The target was a bacterial protein of the AF1514 family, possibly a single domain of it, and the binder was an antibody Fv.

Target sequence: MQNILVSITGTELDFDSARGMAFSLAEKGNKDTSLVAWHDGIKQKHSPCCVRCELGGRPGWEVYGENHQGRLMIIFNDRQYVFIHT

Starting design: VH: QVQLVQSGAEVKKPGASVKVSCKASGYTFTDRNMHWVRQAPGQGLEWMGETNPKTGSTTYNEKFKGKATMTRDTSTSTAYMELSSLRSEDTAVYYCTIYTNLDDPKDYWGQGTLVTVSS VL: DIVMTQTPLSLSVTPGQPASISCRSSQSVQDIDGENFLEWYLQKPGQSPKLLIYKASERASGVPDRFSGSGSGTGFTLKISRVEAEDVGVYYCFQGFESPLTFGGGTKLEIK

The predicted pose of the binder on its target:
Amino acid sequence: MQNILVSITGTELDFDSARGMAFSLAEKGNKDTSLVAWHDGIKQKHSPCCVRCELGGRPGWEVYGENHQGRLMIIFNDRQYVFIHT
Amino acid sequence: QVQLVQSGAEVKKPGASVKVSCKASGYTFTDRNMHWVRQAPGQGLEWMGETNPKTGSTTYNEKFKGKATMTRDTSTSTAYMELSSLRSEDTAVYYCTIYTNLDDPKDYWGQGTLVTVSS
Amino acid sequence: DIVMTQTPLSLSVTPGQPASISCRSSQSVQDIDGENFLEWYLQKPGQSPKLLIYKASERASGVPDRFSGSGSGTGFTLKISRVEAEDVGVYYCFQGFESPLTFGGGTKLEIK
């Protein structure tokens, strides 16, 4: 899975803006891209939870993305928001 | 055999705090998140949050953020949940639980800890 | 948050007769691979909850084949083909797809 690191400064980044940017980046390499997993580090929310994954100390949404067609992991502002796309 | 054993029932006054323990055995404690679920008397199940026991990182249901503090001690394979500023509506049975892998899905639940908050 | 709505609130069933419980989620609990993160639990009187069904339709180990689950996306059903006295309790649906994890309100099954 390829990582893309995005640093946004000068304005406050919100989840919906980050999601839109992640989709635009992912779409360049795959027009049929789909969001596999996400993490909102501000609100401490994520999907999918993968409660039955063997985690090895990693977040369930990250383990899920790696094992379910994740191609691109797009990381905003030191994991403030993370999106995993096909 | 996987087992989750919780601390005993507690009776508290409003404004106090309580710390419920959940001692795990029969599996590698750091491999699975510990979940906490509450059930008020005569009511349904409500997920409170989960702790990654390897890192100590916790995801809270927003409803319980600031009310509950979930911790663990890896040296004793024990998870804890502390409730602060207790009110009568915090009277409930509190469960700890884990989920197993998809190959043979099972769930293991503690026996529950009744916390009663009364004046 | 994904709201899980169960119907009916309670059932009174004659032994040997079928029972059906519905669960609807406010958002899809189906992943990119088409897997439904929907589970059914039974809480018998005085006991902790126990898993019955996972992935919407798969029986957990040791669960009798008279229990079956169906549905996809936002609509799910638990069926008991022939209710027995040991089936008494409260049934909960549960989504394990998105935090916060959420349970349905429960369906109490009684013997008539």

The site centred on a long target loop, Pro48 to Pro59, flanked by strand residues such as Val36 and His46 and by helical Tyr64. Numbering ran sequentially along each chain rather than by an antibody scheme. All structures and effects on binding were computational predictions, and none was measured. Each round was compared with the template, the best design up to that point.

## Round 1: VH T100Y + VL F37G

VH T100Y + VL F37G in the binder was expected to lower affinity for the target sharply. In the template, VH Thr100 made a backbone hydrogen bond to target Arg52, and VL Phe37 rested against target Tyr64. The variant could not be placed reliably, so its contacts were unknown. Added bulk, the lost aromatic ring or both could have been responsible, and the template stayed.

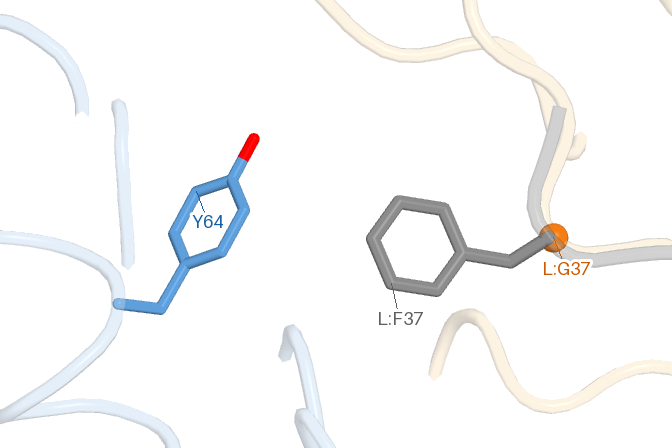
VL F37G near target Tyr64, laid onto the earlier design's pose, with the old side chain gray, the new one orange and target residues blue. Only one of the repeated predictions is pictured each time, with dashes for its possible hydrogen bonds; a bond that most other predictions lack is treated as absent in the text.

## Round 2: VH K54Y + VL D33F

VH K54Y + VL D33F greatly improved predicted binding. VH Tyr54 lay against target Gly57, as the lysine had. VL Asp33 had hydrogen-bonded to target Gln69, whereas phenylalanine covered target Val36, His68 and Gln69. Flat rings suit both exposed glycine backbone and partly nonpolar patches, so either substitution might have helped. VL Glu98 also gained a salt bridge to target Lys45. Both substitutions entered the template.

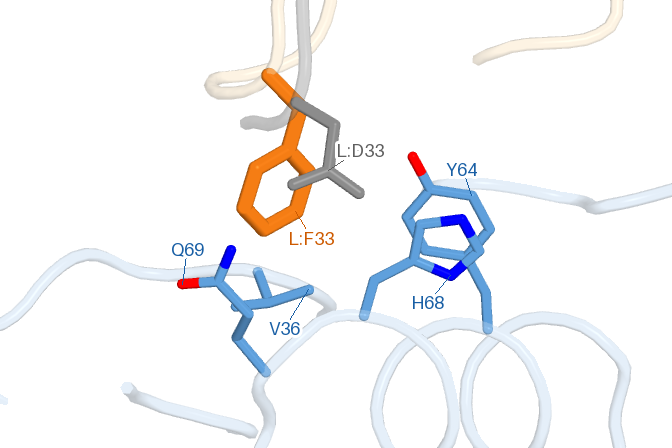
VL D33F with target Val36, Tyr64, His68 and Gln69.

## Round 3: VH T55N + VL G96V

Under VH T55N + VL G96V, predicted affinity went up. VH Thr55 had rested on target Gly57, and the asparagine hydrogen-bonded to that residue's backbone. VL Val96 gave up the glycine's backbone hydrogen bond to target Cys49 but met target Val51, a natural hydrophobic partner. Their separate contributions were unknown, and both were carried forward.

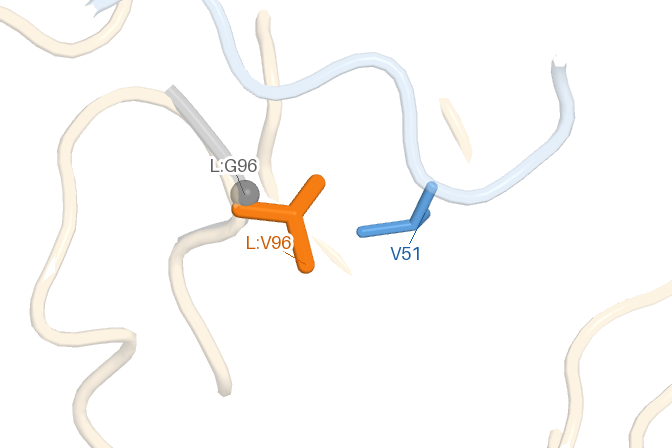
VL G96V beside target Val51.

## Round 4: VH N33Y

VH N33Y was expected to raise affinity. Asparagine had contacted only target Leu55. Tyrosine kept that contact, extended to target Gly60 and hydrogen-bonded to its backbone, while VH Asn52 also came against Leu55. The gain probably came from pairing a nonpolar ring with a polar tip. This variant became the template.

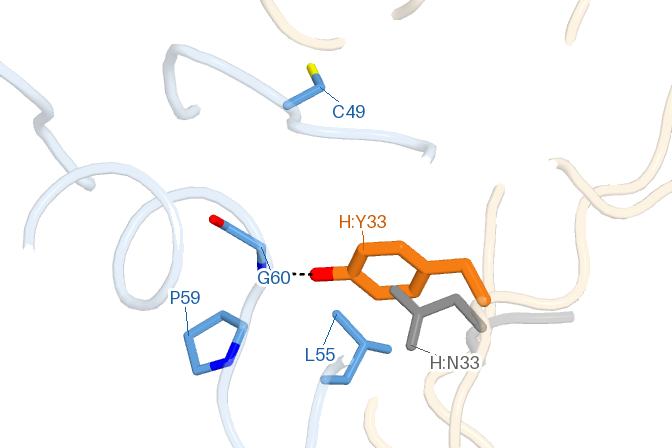
VH N33Y with target Cys49, Leu55, Pro59 and Gly60.

## Round 5: VL D31F

VL D31F impaired predicted binding. Aspartate had hydrogen-bonded to target Tyr64, whereas phenylalanine pressed against target Val36, Pro48 and Tyr64. VL Glu35 picked up a hydrogen bond to Tyr64, but VL Phe97 lost touch with Pro48. The broader nonpolar contact apparently did not make up for the small polar side chain, so Asp31 stayed.

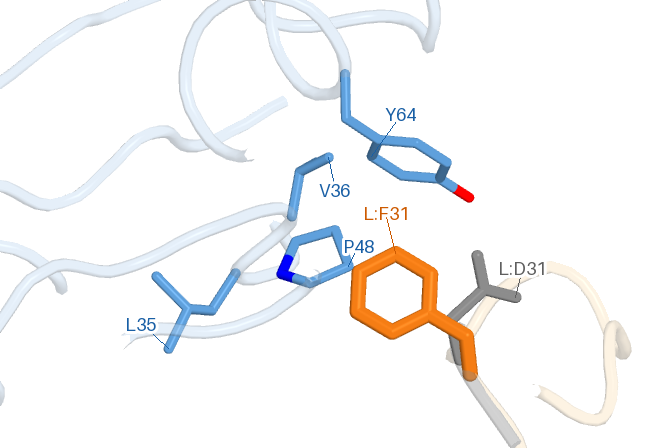
VL D31F among target Leu35, Val36, Pro48 and Tyr64.

## Round 6: VH T100Q + VL D31V

Under VH T100Q + VL D31V, predicted affinity fell steeply. VH Gln100 kept the backbone hydrogen bond to target Arg52. VL Val31 touched target Pro48 and Tyr64 but could not reproduce the aspartate's hydrogen bond to Tyr64. This echoed round 5, although the glutamine might also have contributed. Neither substitution was kept.

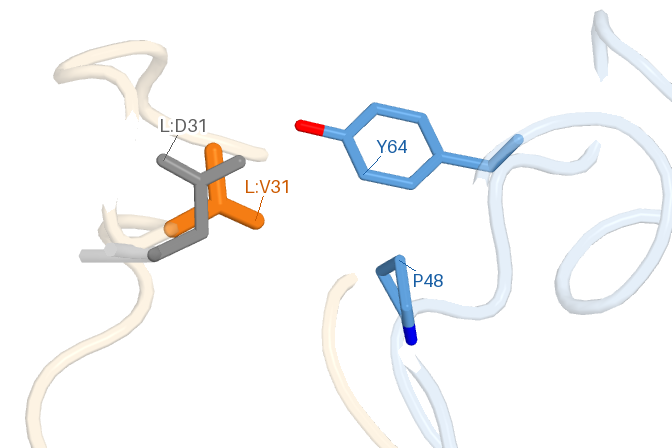
VL D31V next to target Pro48 and Tyr64.

## Round 7: VH Y33N + VL F33D

VH Y33N + VL F33D was expected to weaken binding greatly. Both positions reverted to their starting residues. VH Asn33 only grazed target Leu55 and did not reach Gly60, while VL Asp33 traded the ring's broad contact for its old hydrogen bond to target Gln69. The result supported the two aromatic residues as a pair, and the template retained them.

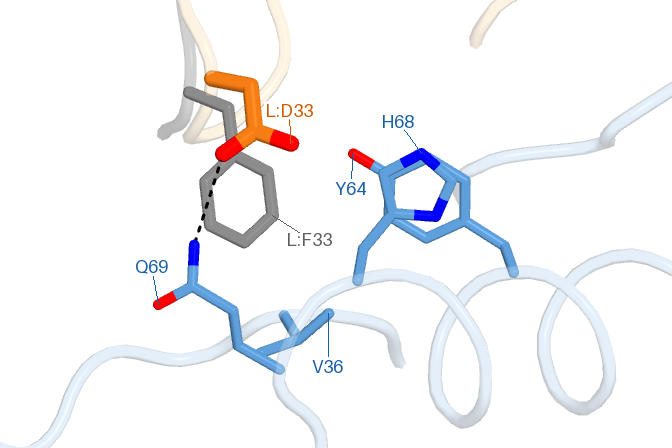
VL F33D with target Val36, Tyr64, His68 and Gln69.

## Round 8: VH Y33L

VH Y33L reduced predicted binding. Leucine still met target Leu55, but the packing and hydrogen bond at target Gly60 disappeared, as did the contact between VH Asn52 and Leu55. Hydrophobicity alone seemed insufficient without tyrosine's reach and hydroxyl, and Tyr33 stayed.

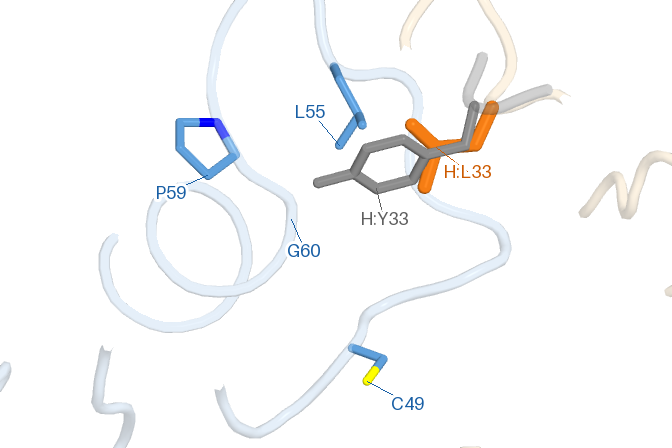
VH Y33L with target Cys49, Leu55, Pro59 and Gly60.

## Round 9: VL S99M

Under VL S99M, predicted affinity dropped sharply. Serine had hydrogen-bonded to both the backbone and the side chain of target His46. Methionine spread over target Lys45, His46 and Cys49, but of the hydrogen bonds it kept only the one between backbones. The VL Glu98 salt bridge to Lys45 and the VH Thr59 contact with His46 also vanished. A small hydroxyl apparently suited this spot better than a long nonpolar chain, and serine was retained.

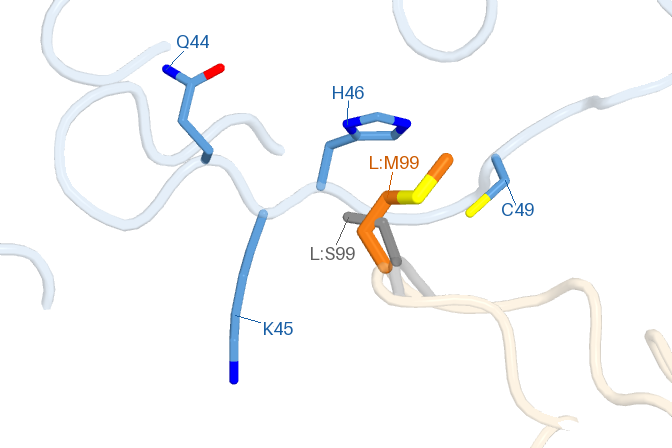
VL S99M beside target Gln44, Lys45, His46 and Cys49.

## Round 10: VH Y33F + T100V

VH Y33F + T100V was expected to lower affinity greatly. VH Phe33 still lay against target Leu55 and Gly60 but lacked the hydrogen bond to Gly60. VH Val100 preserved the backbone bond to target Arg52. Each substitution removed a hydroxyl, and although only the tyrosine's had an evident target partner, either loss could have mattered. The template was unchanged.

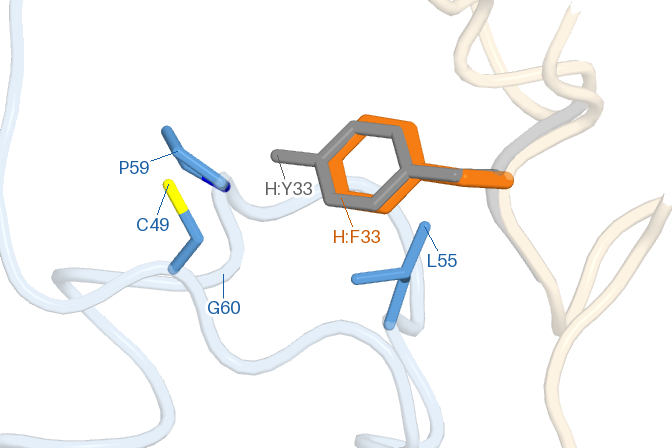
VH Y33F with target Cys49, Leu55, Pro59 and Gly60.

## Round 11: VL L101Q

VL L101Q did not move predicted binding appreciably. Glutamine contacted target Cys49 as leucine had, suggesting tolerance for a polar side chain of similar size. VH Thr100 and Lys106 lost their backbone hydrogen bonds to target Arg52, while VL Val96 gained one to Cys49 and VH His35 met target Val51. These shifts may have offset one another, and leucine stayed.

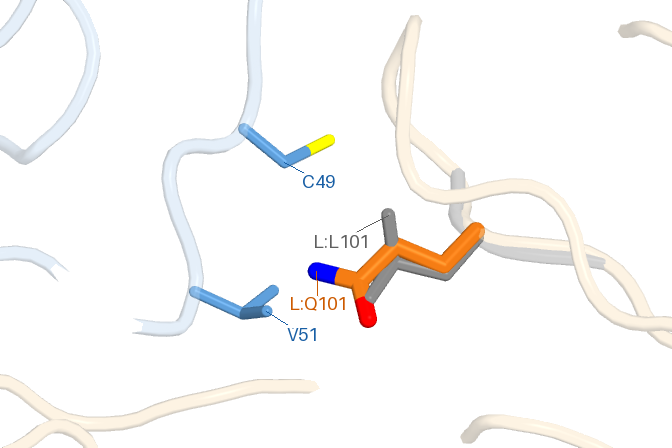
VL L101Q near target Cys49 and Val51.

## Round 12: VH R32Y + T59V

Under VH R32Y + T59V, predicted affinity held steady. VH Arg32 had hydrogen-bonded to the backbone of target Arg52, whereas tyrosine lay against target Arg52 and Cys53. VH Val59, shaped much like threonine, kept the contact with target His46. Packing may have compensated for the lost bond, but the pair offered no advantage and was not adopted.

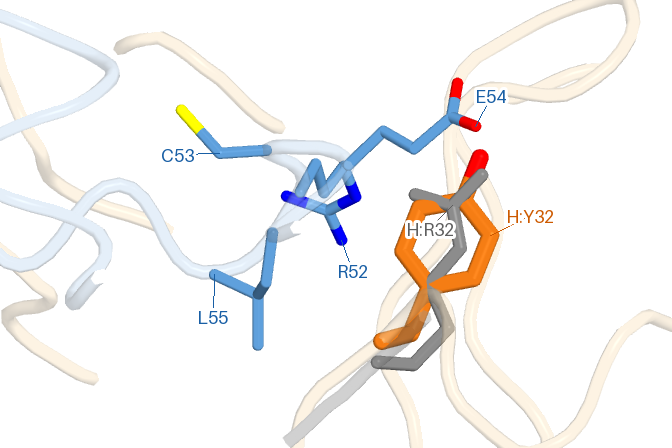
VH R32Y with target Arg52, Cys53, Glu54 and Leu55.

## Round 13: VH Y33F + VL V96E

VH Y33F + VL V96E was expected to cause a large loss of affinity. VH Phe33 again lacked the hydrogen bond to target Gly60. VL Glu96 still touched target Val51, but it put a charge against a hydrophobic side chain, where burial tends to be costly. Either change was a plausible cause, and neither was kept.

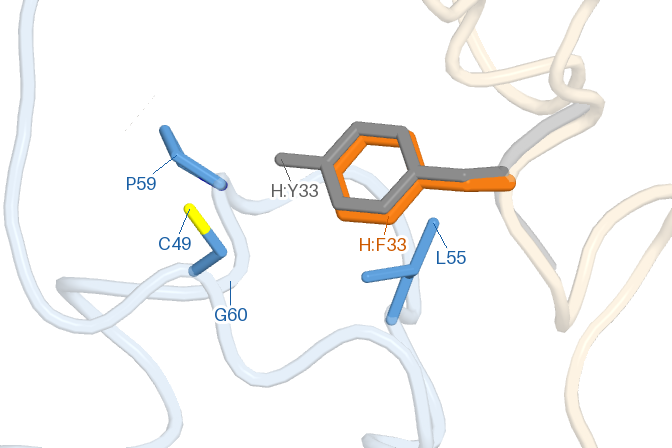
VH Y33F near target Cys49, Leu55, Pro59 and Gly60.

## Round 14: VH N101D + VL V96A

VH N101D + VL V96A left predicted binding about the same. VH Asp101 rested on target Arg52 as asparagine had, without forming a salt bridge. VL Ala96 kept the contact with target Val51 and recovered the backbone hydrogen bond to target Cys49. A smaller nonpolar residue thus seemed acceptable there, at least in this pairing. The template stayed.

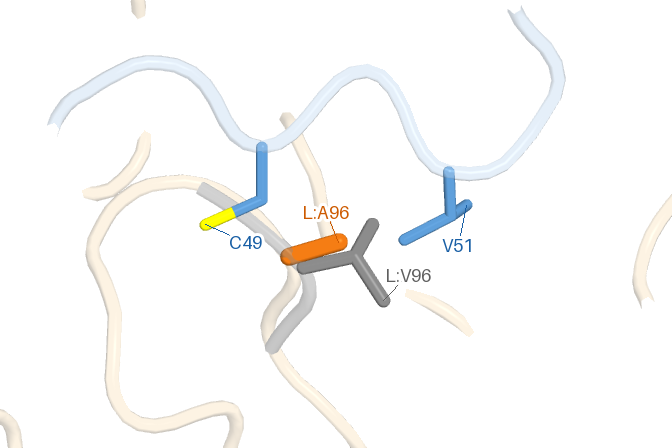
VL V96A beside target Cys49 and Val51.

## Round 15: VH Y33F + N101K

Under VH Y33F + N101K, predicted affinity went down sharply. VH Lys101 left target Arg52 and formed a salt bridge with target Glu54, while VH Phe33 once more made no hydrogen bond to target Gly60. Three large losses with different partners cast suspicion on the missing hydroxyl, although Y33F was never tested alone. The pair was discarded.

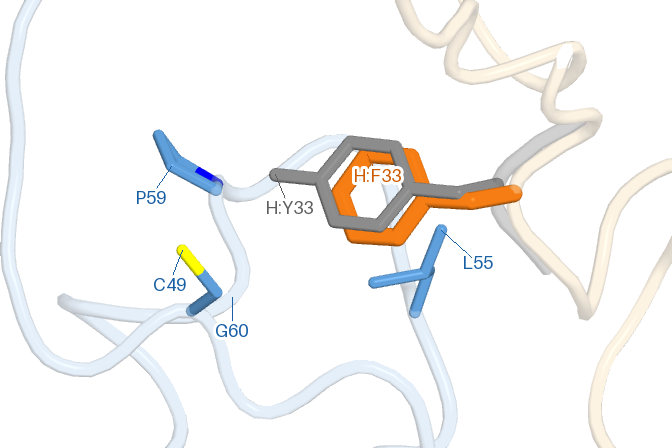
VH Y33F alongside target Cys49, Leu55, Pro59 and Gly60.

## Round 16: VH D31K + N52S

VH D31K + N52S was expected to reduce affinity. VH Lys31 turned a like-charge encounter with target Glu54 into a salt bridge. However, VH Ser52 scarcely reached target Leu55 and lost the asparagine's hydrogen bond to the backbone of target Arg58. Those losses may have outweighed the new charge pair, since exposed salt bridges often contribute little. Neither substitution was adopted.

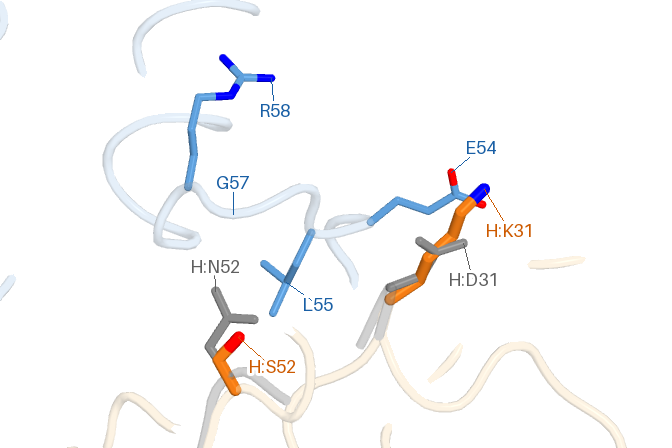
VH D31K + N52S with target Glu54, Leu55, Gly57 and Arg58.

## Round 17: VH Y33W + K106R

VH Y33W + K106R greatly impaired predicted binding. VH Trp33 contacted target Leu55 but lost both interactions with Gly60. VH Arg106 kept the backbone hydrogen bond to target Arg52, although VH Asn101 and Pro105 no longer touched that residue. The larger ring may have fitted poorly, or the arginine may have disturbed CDR-H3. The template was retained.

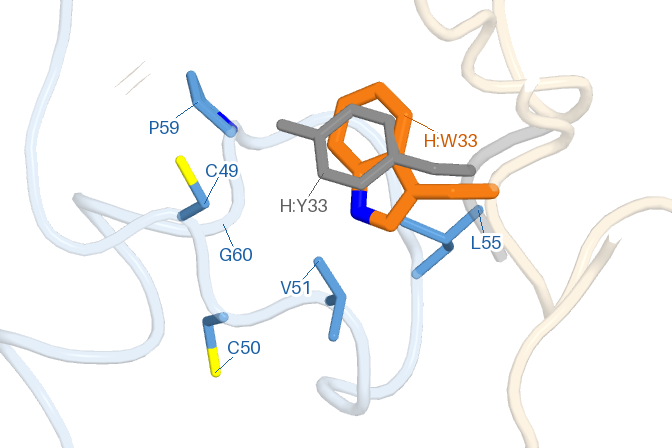
VH Y33W with target Cys49, Cys50, Val51, Leu55, Pro59 and Gly60.

## Round 18: VL I32L + F33I

Under VL I32L + F33I, predicted affinity fell a long way. VL Leu32 shifted from target Val36 to Ser34 and Leu35, and VL Ile33 touched only His68 of the phenylalanine's three target partners. Neither residue now covered Val36, which suggested that shape mattered as well as hydrophobicity. The pair was not kept.

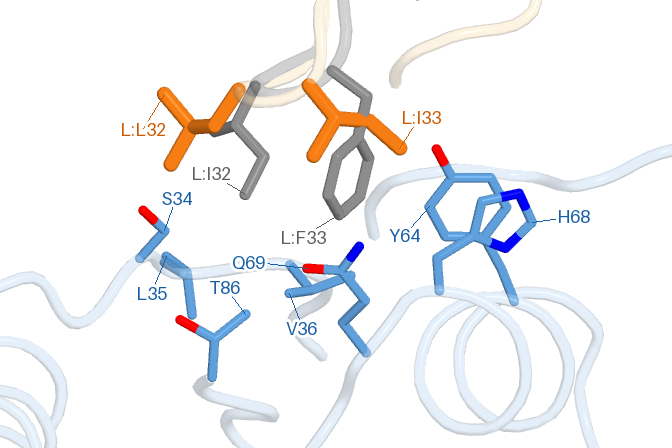
VL I32L + F33I with target Ser34, Leu35, Val36, Tyr64, His68, Gln69 and Thr86.

## The final design

The best design overall came from round 4 and carried VH N33Y + K54Y + T55N and VL D33F + G96V. Its interface was modelled with confidence, and it was predicted to bind far better than the starting design.

Final design: VH: QVQLVQSGAEVKKPGASVKVSCKASGYTFTDRYMHWVRQAPGQGLEWMGETNPYNGSTTYNEKFKGKATMTRDTSTSTAYMELSSLRSEDTAVYYCTIYTNLDDPKDYWGQGTLVTVSS VL: DIVMTQTPLSLSVTPGQPASISCRSSQSVQDIFGENFLEWYLQKPGQSPKLLIYKASERASGVPDRFSGSGSGTGFTLKISRVEAEDVGVYYCFQVFESPLTFGGGTKLEIK

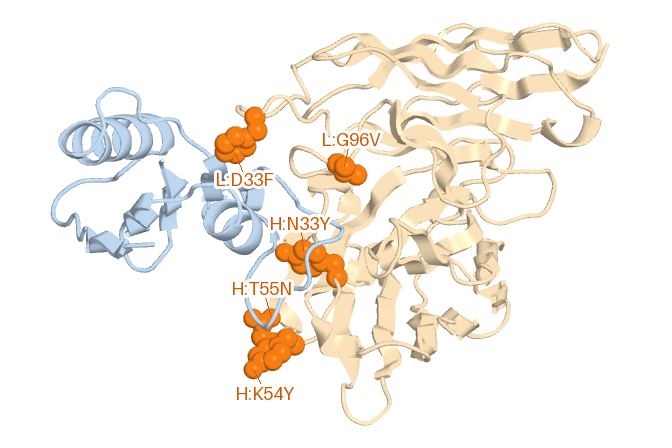
The whole final complex, with the target pale blue, the binder pale orange and side chains that differ from the start as orange spheres.

## What the target wanted from a binder

The predictions most clearly favored tyrosine at VH 33, with its ring on target Leu55 and a hydrogen bond to the Gly60 backbone. They also favored small polar residues at VL 31 and VL 99, where aspartate bonded to target Tyr64 and serine to target His46. Bulky nonpolar replacements at either position weakened predicted binding despite touching more target residues.

Paired substitutions gave less direct support for VL Ile32 and Phe33 over target Val36, VH Tyr54 on the target's Gly56 and Gly57, VH Asn52 beside target Leu55 and Arg58, and valine or alanine at VL 96 against target Val51. Target Arg52 was held by CDR-H3 and a salt bridge from VL Glu39. Every variant replacing VH Thr100 fared much worse, though always with a second substitution and for reasons its contacts did not explain.

VL 101 tolerated glutamine, and VH 32 and 59 tolerated a joint change. Otherwise, the predictions favored keeping well-placed hydrogen bonds and aromatic coverage, treating a charge beside target Val51 with caution, and not relying on a new salt bridge to target Glu54 to offset losses elsewhere.